Interviewer: A loop tyrosine on the target meets several side chains of this nanobody. What are the two molecules? I have these sequences.

Target: MATIRISDYQFVQELEKVSQAYFTIADLEKIFNRSRKSLTVSIHRLVKRGALVRLSRGIFQTKSQTAQLEHVANQVYYPSYLSFESALARHGILSQQPYTLTFATPKRSKKLLLGDQEVQFRQLDQKYYFGYTQTPLGALAEPEKAIIDQLYLVDRGLAYSEVGEWSLVGISTEKLLNYAQAFSKSLQRRVEALECFS

Starting nanobody: QVQLQESGGGLVQSGGSLRLSCAASRNISSFLNMGWYRQAPGNQRELVASISSSGGTFYVDSVKGRFTISRDIAENTVYLQMNSLNPEDTAVYYCKGFGIEGHKPLDYWGKGTQVTVSS

Predicted starting complex, target first:
């Protein structure tokens, strides 16, 4: 069977037709009907040229796809900012990419689908709705605020996190303490127990 | 190119009312989200109110009950009715829209309109 060369543009265009937040190598085998060996060469080239973004071993996004789904999600249920596990992964605090995009919002919690992408909006009272910046991908929690937002869910029994697995390199203990002051003493104690304070 | 143009700002006495308008150069039903922001001197621009494509609204606590966001699809205009104004409402008010042009998500901002509330 002759190998059909697909330009970098055509490769990205085909991925953009599929409503997925990210692609595994197995997904790419299915979409392009190509062997893993053949795809690896194309993937290395596309990542080097910036047409694909490597999220972790064997997991990729197009640059356009990331901007479309996350930014759209941020605006279809607004106000909101990317936080929790999604923001922790974005900042390199978590190594694994969550399947669901997670946002904080002062509005009622909500779940929706954008194509095949699950999106979850979790309510934070307006007094806790701070500590984010505007980016080309929409509003994003600062690393320190993503930590606090996730610990808030853990403190309330709404999530579980193996905090010992978090990478806290570069996290500002000053910002953590300042942001935590808006929250309960129980949350403040969880923040002060983080490894970056030892 | 989408353009947003605010109007209706001005000087008003405390306790008074103003209605801001934001005219869009394209059909506002195509925006996924529109809203009003304000910026007082020395402060960051802050959200005041927003309205989704489905008509759902949000208000920050400082304006809830006093301000109303609405839209007129036929006039391609989003409004902010501001009642019971006080000097703390003094700011430049900006209209914002979010839409998708082709495959690209884009934020659009107006140039702003000044609201000044005197005692």
């Amino acid at each position: 069977m002759a190998t059909i060369r697909i330009s970098d543009y055509q490769f990205v265009q085909e991925l953009e037709k599929v409503s997925q937040a990210y692609f595994t190598i197995a997904d790419l085998e299915k979409i392009f009907n190509r062997s893993r060996k053949s795809l690896t060469v194309s993937i290395h080239r596309l990542v080097k040229r910036g047409a694909l973004v490597r999220l972790s071993r064997g997991i990729f996004q197009t640059k356009s796809q990331t901007a479309q789904l996350e930014h759209v999600a941020n605006q279809v249920y607004y106000p909101s900012y990317l936080s929790f596990e999604s923001a922790l992964a974005r900042h390199g605090i978590l190594s694994q990419q969550p399947y669901t995009l997670t946002f904080a919002t002062p509005k009622r919690s909500k779940k929706l689908l954008l194509g095949d992408q699950e999106v979850q909006f979790r309510q934070l009272d307006q007094k806790y709705y701070f500590g984010y910046t505007q980016t080309p991908l929409g509003a994003l929690a600062e690393p320190e605020k993503a930590i606090i937002d996730q610990l808030y869910l853990v403190d309330r029994g709404l999530a579980y996190s193996e905090v010992g697995e978090w990478s806290l390199v570069g996290i500002s203990t000053e910002k953590l303490l300042n942001y935590a002051q808006a929250f309960s003493k129980s949350l403040q104690r969880r923040v002060e127990a983080l490894e970056c304070f030892s | 190119q989408v353009q947003l143009q605010e109007s209706g700002g001005g000087l008003v006495q405390s306790g008074g009312s103003l209605r801001l308008s934001c005219a869009a150069s394209r059909n506002i039903s195509s925006f996924l989200n529109m809203g009003w922001y304000r910026q007082a001197p020395g402060n960051q621009r802050e959200l005041v109110a927003s309205i989704s494509s489905s008509g759902g609204t949000f208000y920050v606590d400082s304006v809830k009950g006093r301000f109303t966001i609405s839209r007129d699809i036929a006039e391609n205009t989003v409004y902010l009715q501001m009642n019971s104004l006080n000097p703390e409402d003094t700011a430049v008010y900006y209209c914002k829209g979010f839409g998708i042009e082709g495959h690209k998500p884009l934020d659009y901002w107006g140039k702003g309109t000044q609201v000044t509330v005197s005692s």

Designer: The target is an AbiEi antitoxin C-terminal domain-containing protein from Candidatus Paceibacterota, and that tyrosine is Tyr78. The binder's Tyr37 hydrogen-bonds to it, while Asn33, Leu47 and Ser50 lie against it. All structures and binding outcomes here are computed, not measured. Numbering runs sequentially along each chain, without an antibody scheme, and the baseline is the best design so far.

Interviewer: How does a design with lysine 96 to isoleucine and histidine 103 to threonine rank against the start?

Designer: Above it in predicted binding, so both CDR3 mutations enter the baseline. Thr103 rests against the target's Gln68, which histidine only grazes. Lys96 skims the target's Gln75 and Tyr78, and Ile96 only Tyr78. The pose shifts too, bringing binder Asp107 against target Gln134, so neither mutation can take the credit alone.

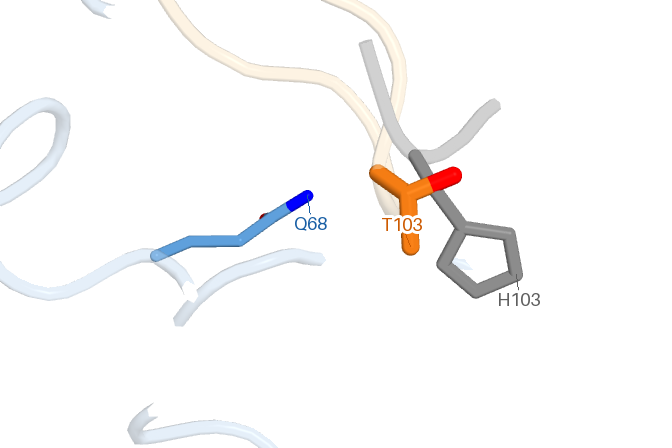
Histidine 103 to threonine beside target Gln68, with the old binder laid onto the new pose, the old side chain gray, the new orange and the target blue. Dashes in these pictures mark polar contacts in a single prediction; some don't hold up in repeat predictions, and the text doesn't count them.

Interviewer: True or false: with phenylalanine 58 to serine, predicted binding falls below the baseline's.

Designer: True, far below. Phe58, in CDR2, lies against the target's Pro79, Pro106 and Lys107, and with serine no reliable complex emerges. Aromatic rings stack well on prolines, and a small hydroxyl probably cannot replace that surface.

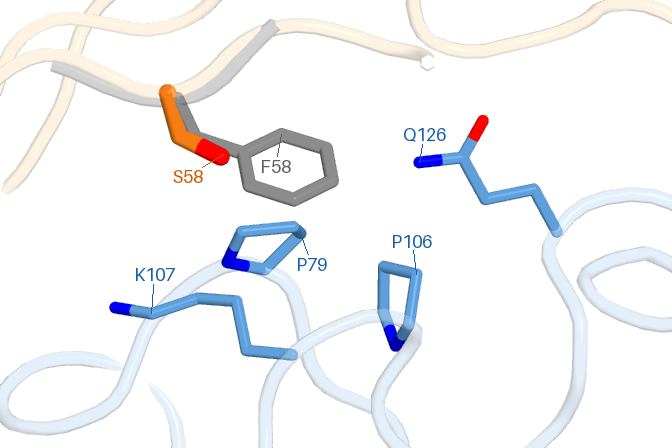
Phenylalanine 58 to serine, laid onto the earlier pose, near target Pro79, Pro106 and Lys107.

Interviewer: Is leucine 32 to phenylalanine predicted to make a better binder?

Designer: No, a far worse one. In the baseline, this CDR1 leucine touches the target's Tyr22 and Gln75. The mutant cannot be placed with confidence, perhaps because the rigid ring is too bulky there.

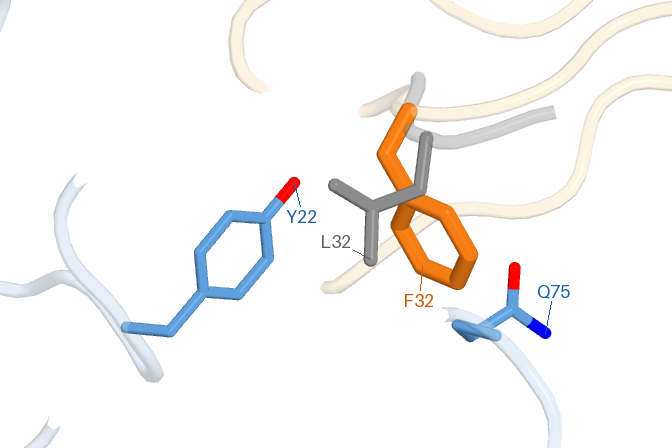
Leucine 32 to phenylalanine, laid onto the earlier pose, near target Tyr22 and Gln75.

Interviewer: Does phenylalanine 58 to glutamine give better predicted affinity?

Designer: No, the computed affinity is much poorer, and the binder's position is uncertain. Glutamine is longer than serine, but seemingly offers the target's Pro79, Pro106 and Lys107 no substitute for a flat, nonpolar face.

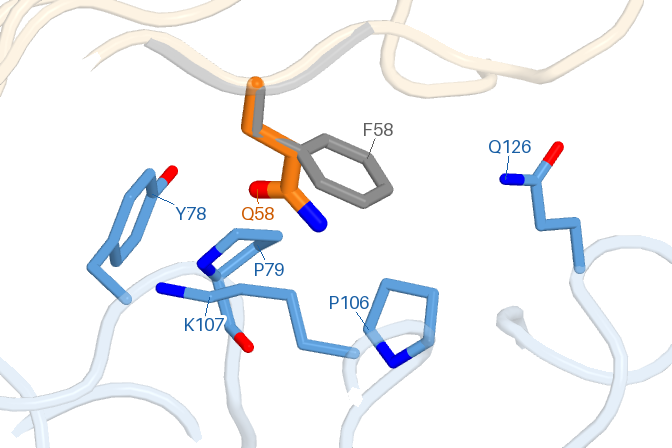
Phenylalanine 58 to glutamine, laid onto the earlier pose, near target Tyr78, Pro79, Pro106 and Lys107.

Interviewer: What happens with phenylalanine 58 to glutamate plus threonine 103 to valine?

Designer: Binding is expected to deteriorate sharply, with no convincing arrangement on the target. Glutamate could in principle pair with the target's Lys107, but the ring that covers it and the prolines is gone. Valine also removes a hydroxyl beside target Gln68, so the effects cannot be separated.

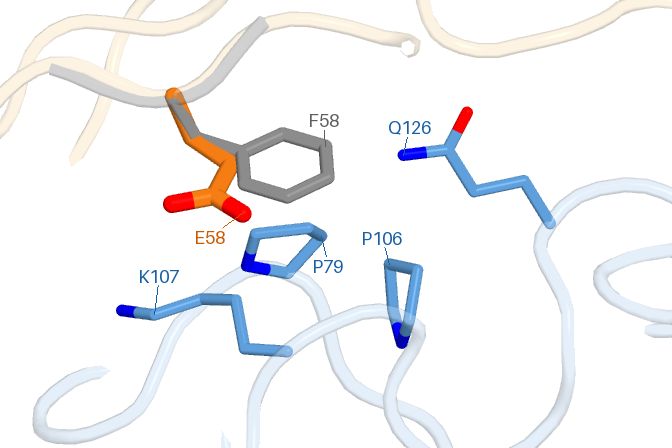
Phenylalanine 58 to glutamate, laid onto the earlier pose, near target Pro79, Pro106 and Lys107.

Interviewer: Where does leucine 32 to glutamine rank?

Designer: Above the baseline in predicted binding, and it is carried forward. Leucine simply leans on the target's Tyr22 and Gln75. Glutamine sits against the target's Gln20 and Tyr22, hydrogen-bonding to Gln20 and the Tyr22 backbone. This loop seems to suit a slender amide that can satisfy its polar groups. Elsewhere, binder Gln44 gains a hydrogen bond to target Tyr179, though binder Arg71 comes near the like charge of target Lys30.

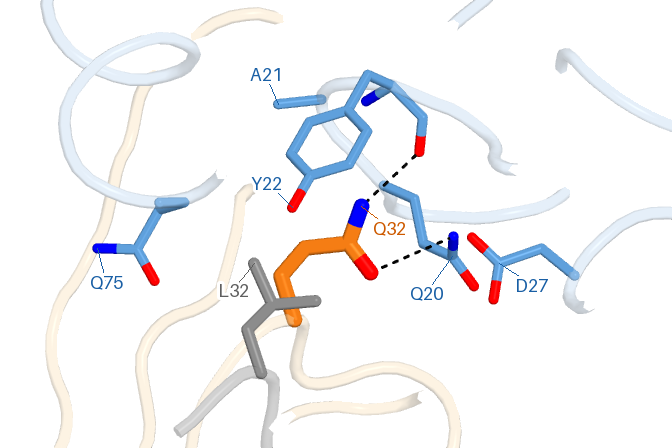
Leucine 32 to glutamine, with target Gln20, Ala21, Tyr22 and Gln75.

Interviewer: True or false: proline 105 to glutamine weakens predicted binding.

Designer: True, and greatly. The baseline's CDR3 proline nestles against the target's His71, Pro136 and Leu137. The mutant adopts a different pose, where Gln105 hydrogen-bonds to the backbone of target Glu70 and, through its own backbone, to target Gln117. Proline's rigidity may help hold the loop in shape.

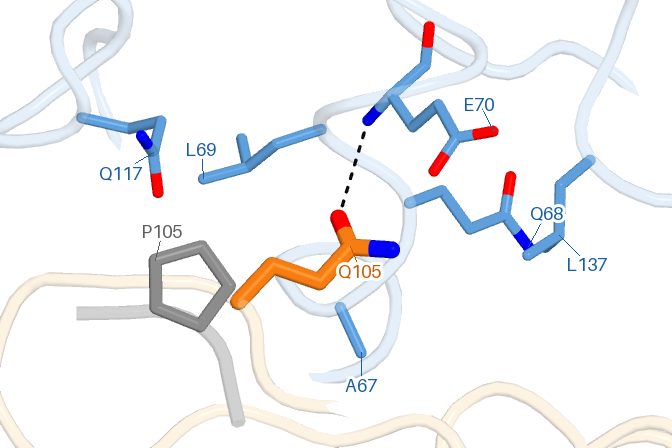
Proline 105 to glutamine, with the old binder laid onto the new pose, near target Glu70, Gln117 and Leu137.

Interviewer: Is isoleucine 96 to lysine, a reversal, predicted to bind better?

Designer: Yes, it is predicted better and becomes the baseline. Isoleucine has no lasting contact here, whereas lysine reaches the target's Tyr78 with a hydrogen bond, which plausibly explains the gain. Binder Gln32 also gains a hydrogen bond to the backbone of target Ala21, and the backbone of binder Leu47 bonds to target Tyr132.

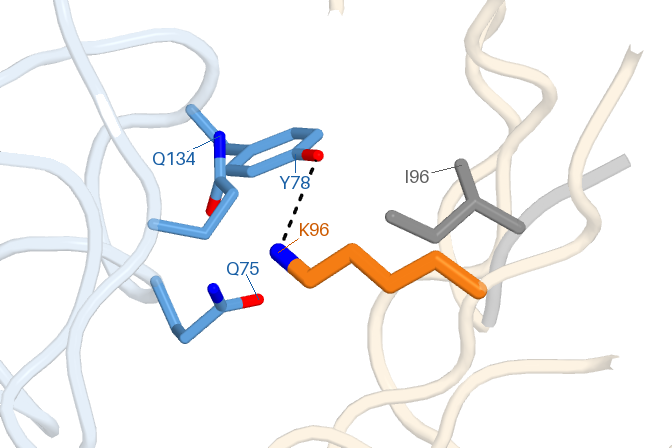
Isoleucine 96 to lysine, with target Gln75, Tyr78 and Gln134.

Interviewer: With that lysine restored, does glutamine 32 to leucine improve modelled affinity?

Designer: No, it is predicted to be far poorer. Glutamine's hydrogen bonds to the backbone of target Ala21 and Tyr22 disappear, the pose shifts, and leucine lands on target Ile59. Binder Asn33, Gln44 and Leu47 lose hydrogen bonds too, suggesting that the amide helps position the whole interface.

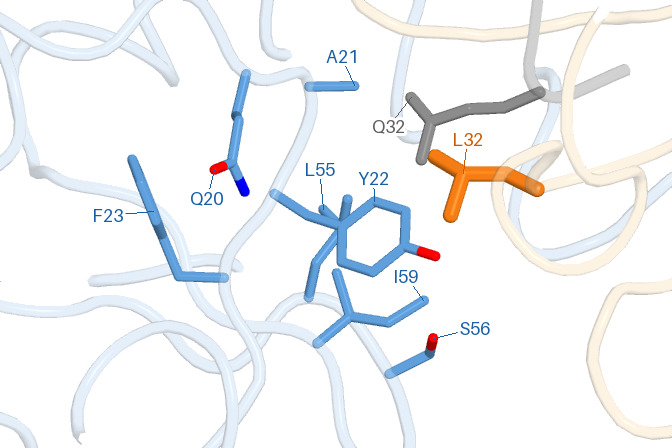
Glutamine 32 to leucine, with target Gln20, Ala21, Tyr22 and Ile59.

Interviewer: What happens with asparagine 33 to lysine and leucine 106 to serine?

Designer: Predicted binding deteriorates badly. Asn33, in CDR1, hydrogen-bonds to the side chain and backbone of target Gln75 and touches Tyr78. In the mutant's different pose, Lys33 bonds to the backbone of target Glu192, Leu194 and Phe197. CDR3 position 106 stays peripheral, brushing target His71 before and Arg189 after. Lysine may not fit asparagine's place, but neither mutation is isolated.

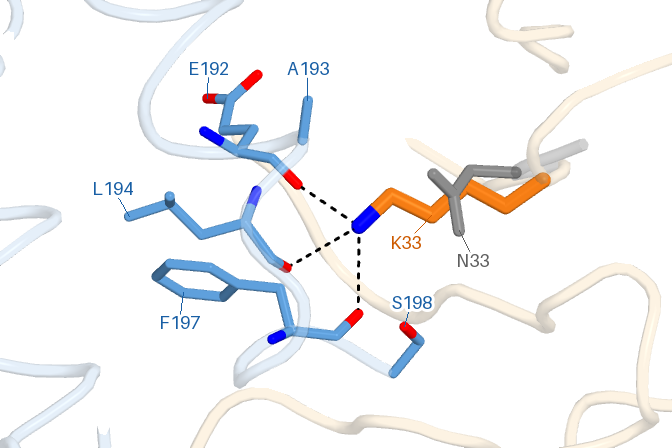
Asparagine 33 to lysine, with the old binder laid onto the new pose, near target Glu192, Leu194 and Phe197.

Interviewer: How does glutamine 32 to leucine rank when paired with threonine 103 to asparagine?

Designer: Far below the baseline in predicted binding, without a trustworthy pose. Leucine again cannot bond to the backbone of target Ala21 and Tyr22, which may be explanation enough. Thr103 only grazes the target's Ser64 and Gln65 in this baseline, and asparagine's own effect is unknown.

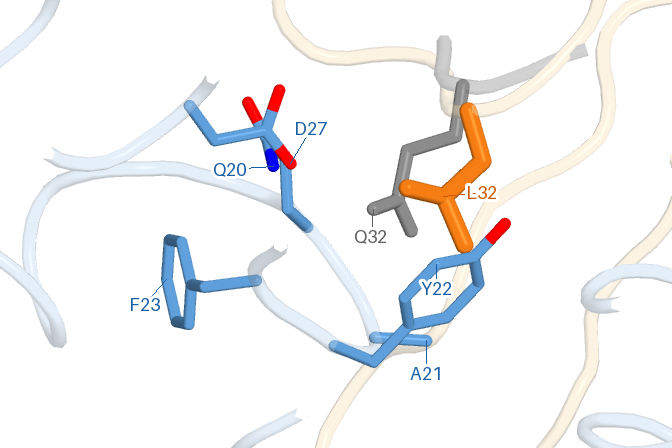
Glutamine 32 to leucine, laid onto the earlier pose, near target Gln20, Ala21 and Tyr22.

Interviewer: True or false: with threonine 103 to serine, the design is expected to bind less well.

Designer: True, much less well in the prediction. Threonine skims the target's Ser64 and Gln65, and serine skims Thr66 and Ala67, which hardly explains the drop. The effect may be indirect: binder Lys96 switches its hydrogen bond from target Tyr78 to Gln134, while binder Gln32 and Phe98 lose their hold on target Ala21.

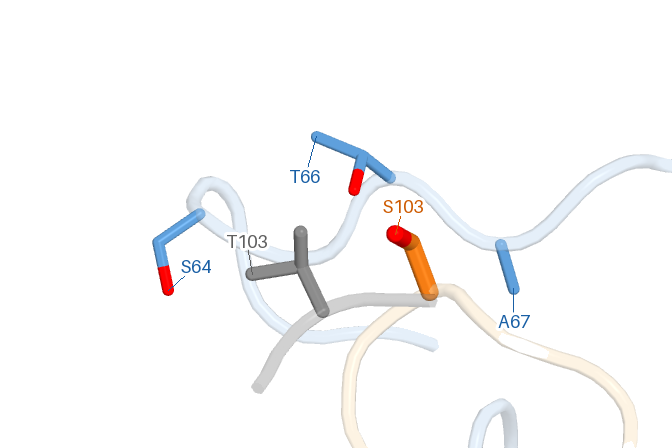
Threonine 103 to serine, with target Ser64, Thr66 and Ala67.

Interviewer: Is serine 53 to arginine with phenylalanine 58 to tyrosine predicted to be better?

Designer: No, far worse, and no dependable complex appears. Ser53, in CDR2, lightly brushes the target's Asp27, a conceivable partner for arginine. Tyrosine keeps the ring that meets the target's Pro79, Pro106 and Lys107, but adds a hydroxyl. That hydroxyl, arginine's bulk or both could be responsible.

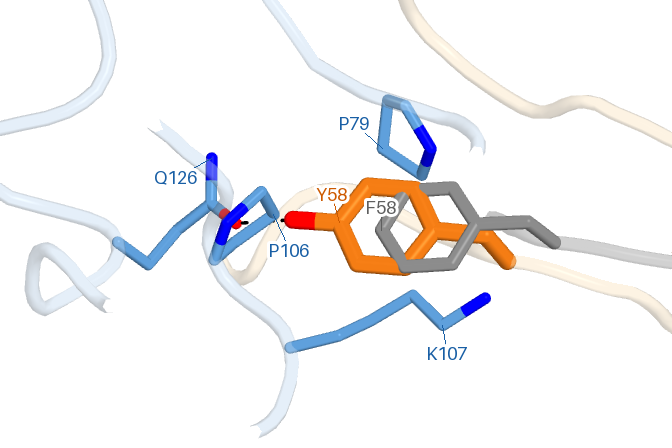
Phenylalanine 58 to tyrosine, with target Pro79, Pro106, Lys107 and Gln126.

Interviewer: Does serine 29 to alanine with phenylalanine 58 to valine raise computed affinity?

Designer: No, predicted affinity is much poorer, and the placement is unresolved. Ser29, in CDR1, has only a glancing contact with target Gln20. I suspect that valine, though nonpolar, is too short to cover the target's Pro79, Pro106 and Lys107, but the pair cannot establish that.

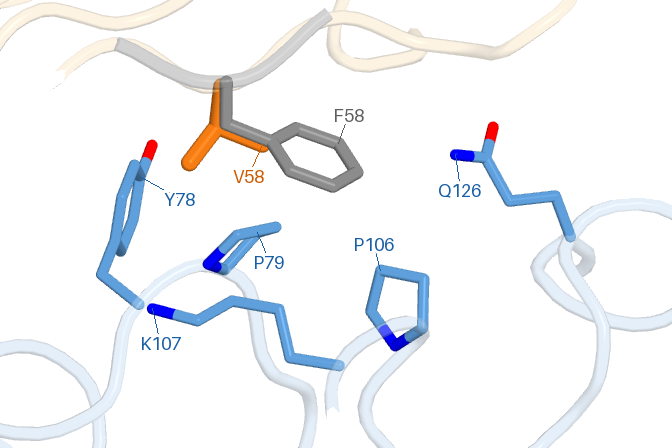
Phenylalanine 58 to valine, laid onto the earlier pose, near target Pro79, Pro106 and Lys107.

Interviewer: What happens when the binder carries phenylalanine 98 to glutamine?

Designer: Modelled binding deteriorates steeply, leaving no clear pose. Phe98, in CDR3, lies against the target's Ala21 and Tyr22 in a loop and His71 and Gln75 in a helix. A flexible amide probably cannot fill that space as the ring does.

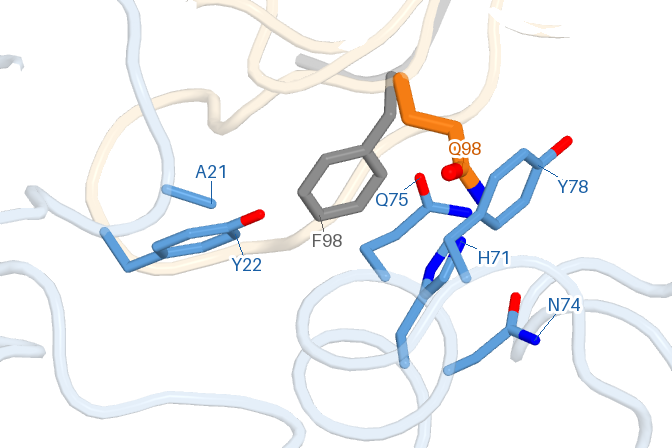
Phenylalanine 98 to glutamine, laid onto the earlier pose, near target Ala21, Tyr22, His71 and Gln75.

Interviewer: And where does phenylalanine 98 to tyrosine rank?

Designer: Far below the baseline in predicted binding. Tyrosine keeps contact with the target's His71 and Gln75, even hydrogen-bonding to His71, but trades Ala21 and Tyr22 for Tyr78. Binder Asp107, Gln32 and Leu47 lose hydrogen bonds to target His71, Ala21 and Tyr132 respectively. Accommodating the hydroxyl appears to cost more than it returns.

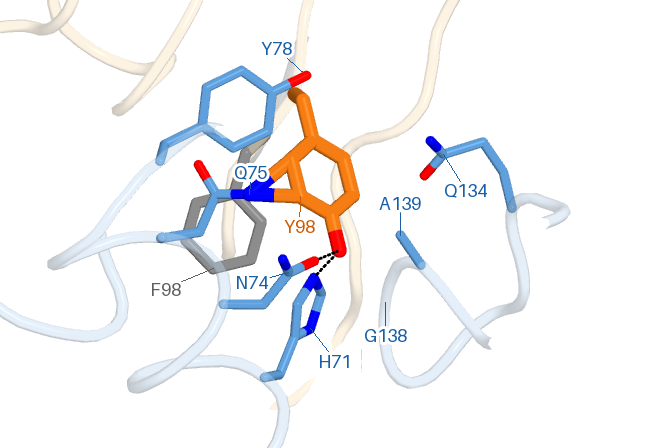
Phenylalanine 98 to tyrosine, with target His71, Gln75 and Tyr78.

Interviewer: Which design is best overall?

Designer: The one with leucine 32 to glutamine and histidine 103 to threonine, with lysine back at 96. It is predicted to bind far better than the start, although confidence in its interface is only moderate.

Its sequence is: QVQLQESGGGLVQSGGSLRLSCAASRNISSFQNMGWYRQAPGNQRELVASISSSGGTFYVDSVKGRFTISRDIAENTVYLQMNSLNPEDTAVYYCKGFGIEGTKPLDYWGKGTQVTVSS

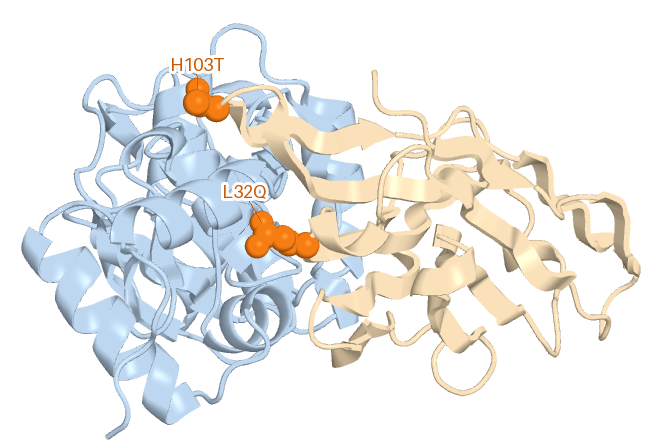
The whole final complex, with the target pale blue, the binder pale orange and the side chains that differ from the start as orange spheres.

Interviewer: So what does this target want from a binder?

Designer: The predictions favor phenylalanine at binder position 58, against the target's Pro79, Pro106 and Lys107, and at 98, between its Ala21 loop and His71 helix. They favor glutamine at 32, bonding to that loop's backbone, and lysine at 96, joining the binder's Asn33 and Tyr37 around target Tyr78. In CDR3 they prefer proline at 105 and threonine at 103, though threonine's own contacts don't say why.

They disfavor replacing either phenylalanine with a polar side chain, adding a hydroxyl at 98, or putting leucine or phenylalanine at 32. Even a conservative mutation, or one that adds a hydrogen bond, can fare poorly in these predictions when the surrounding contacts come undone.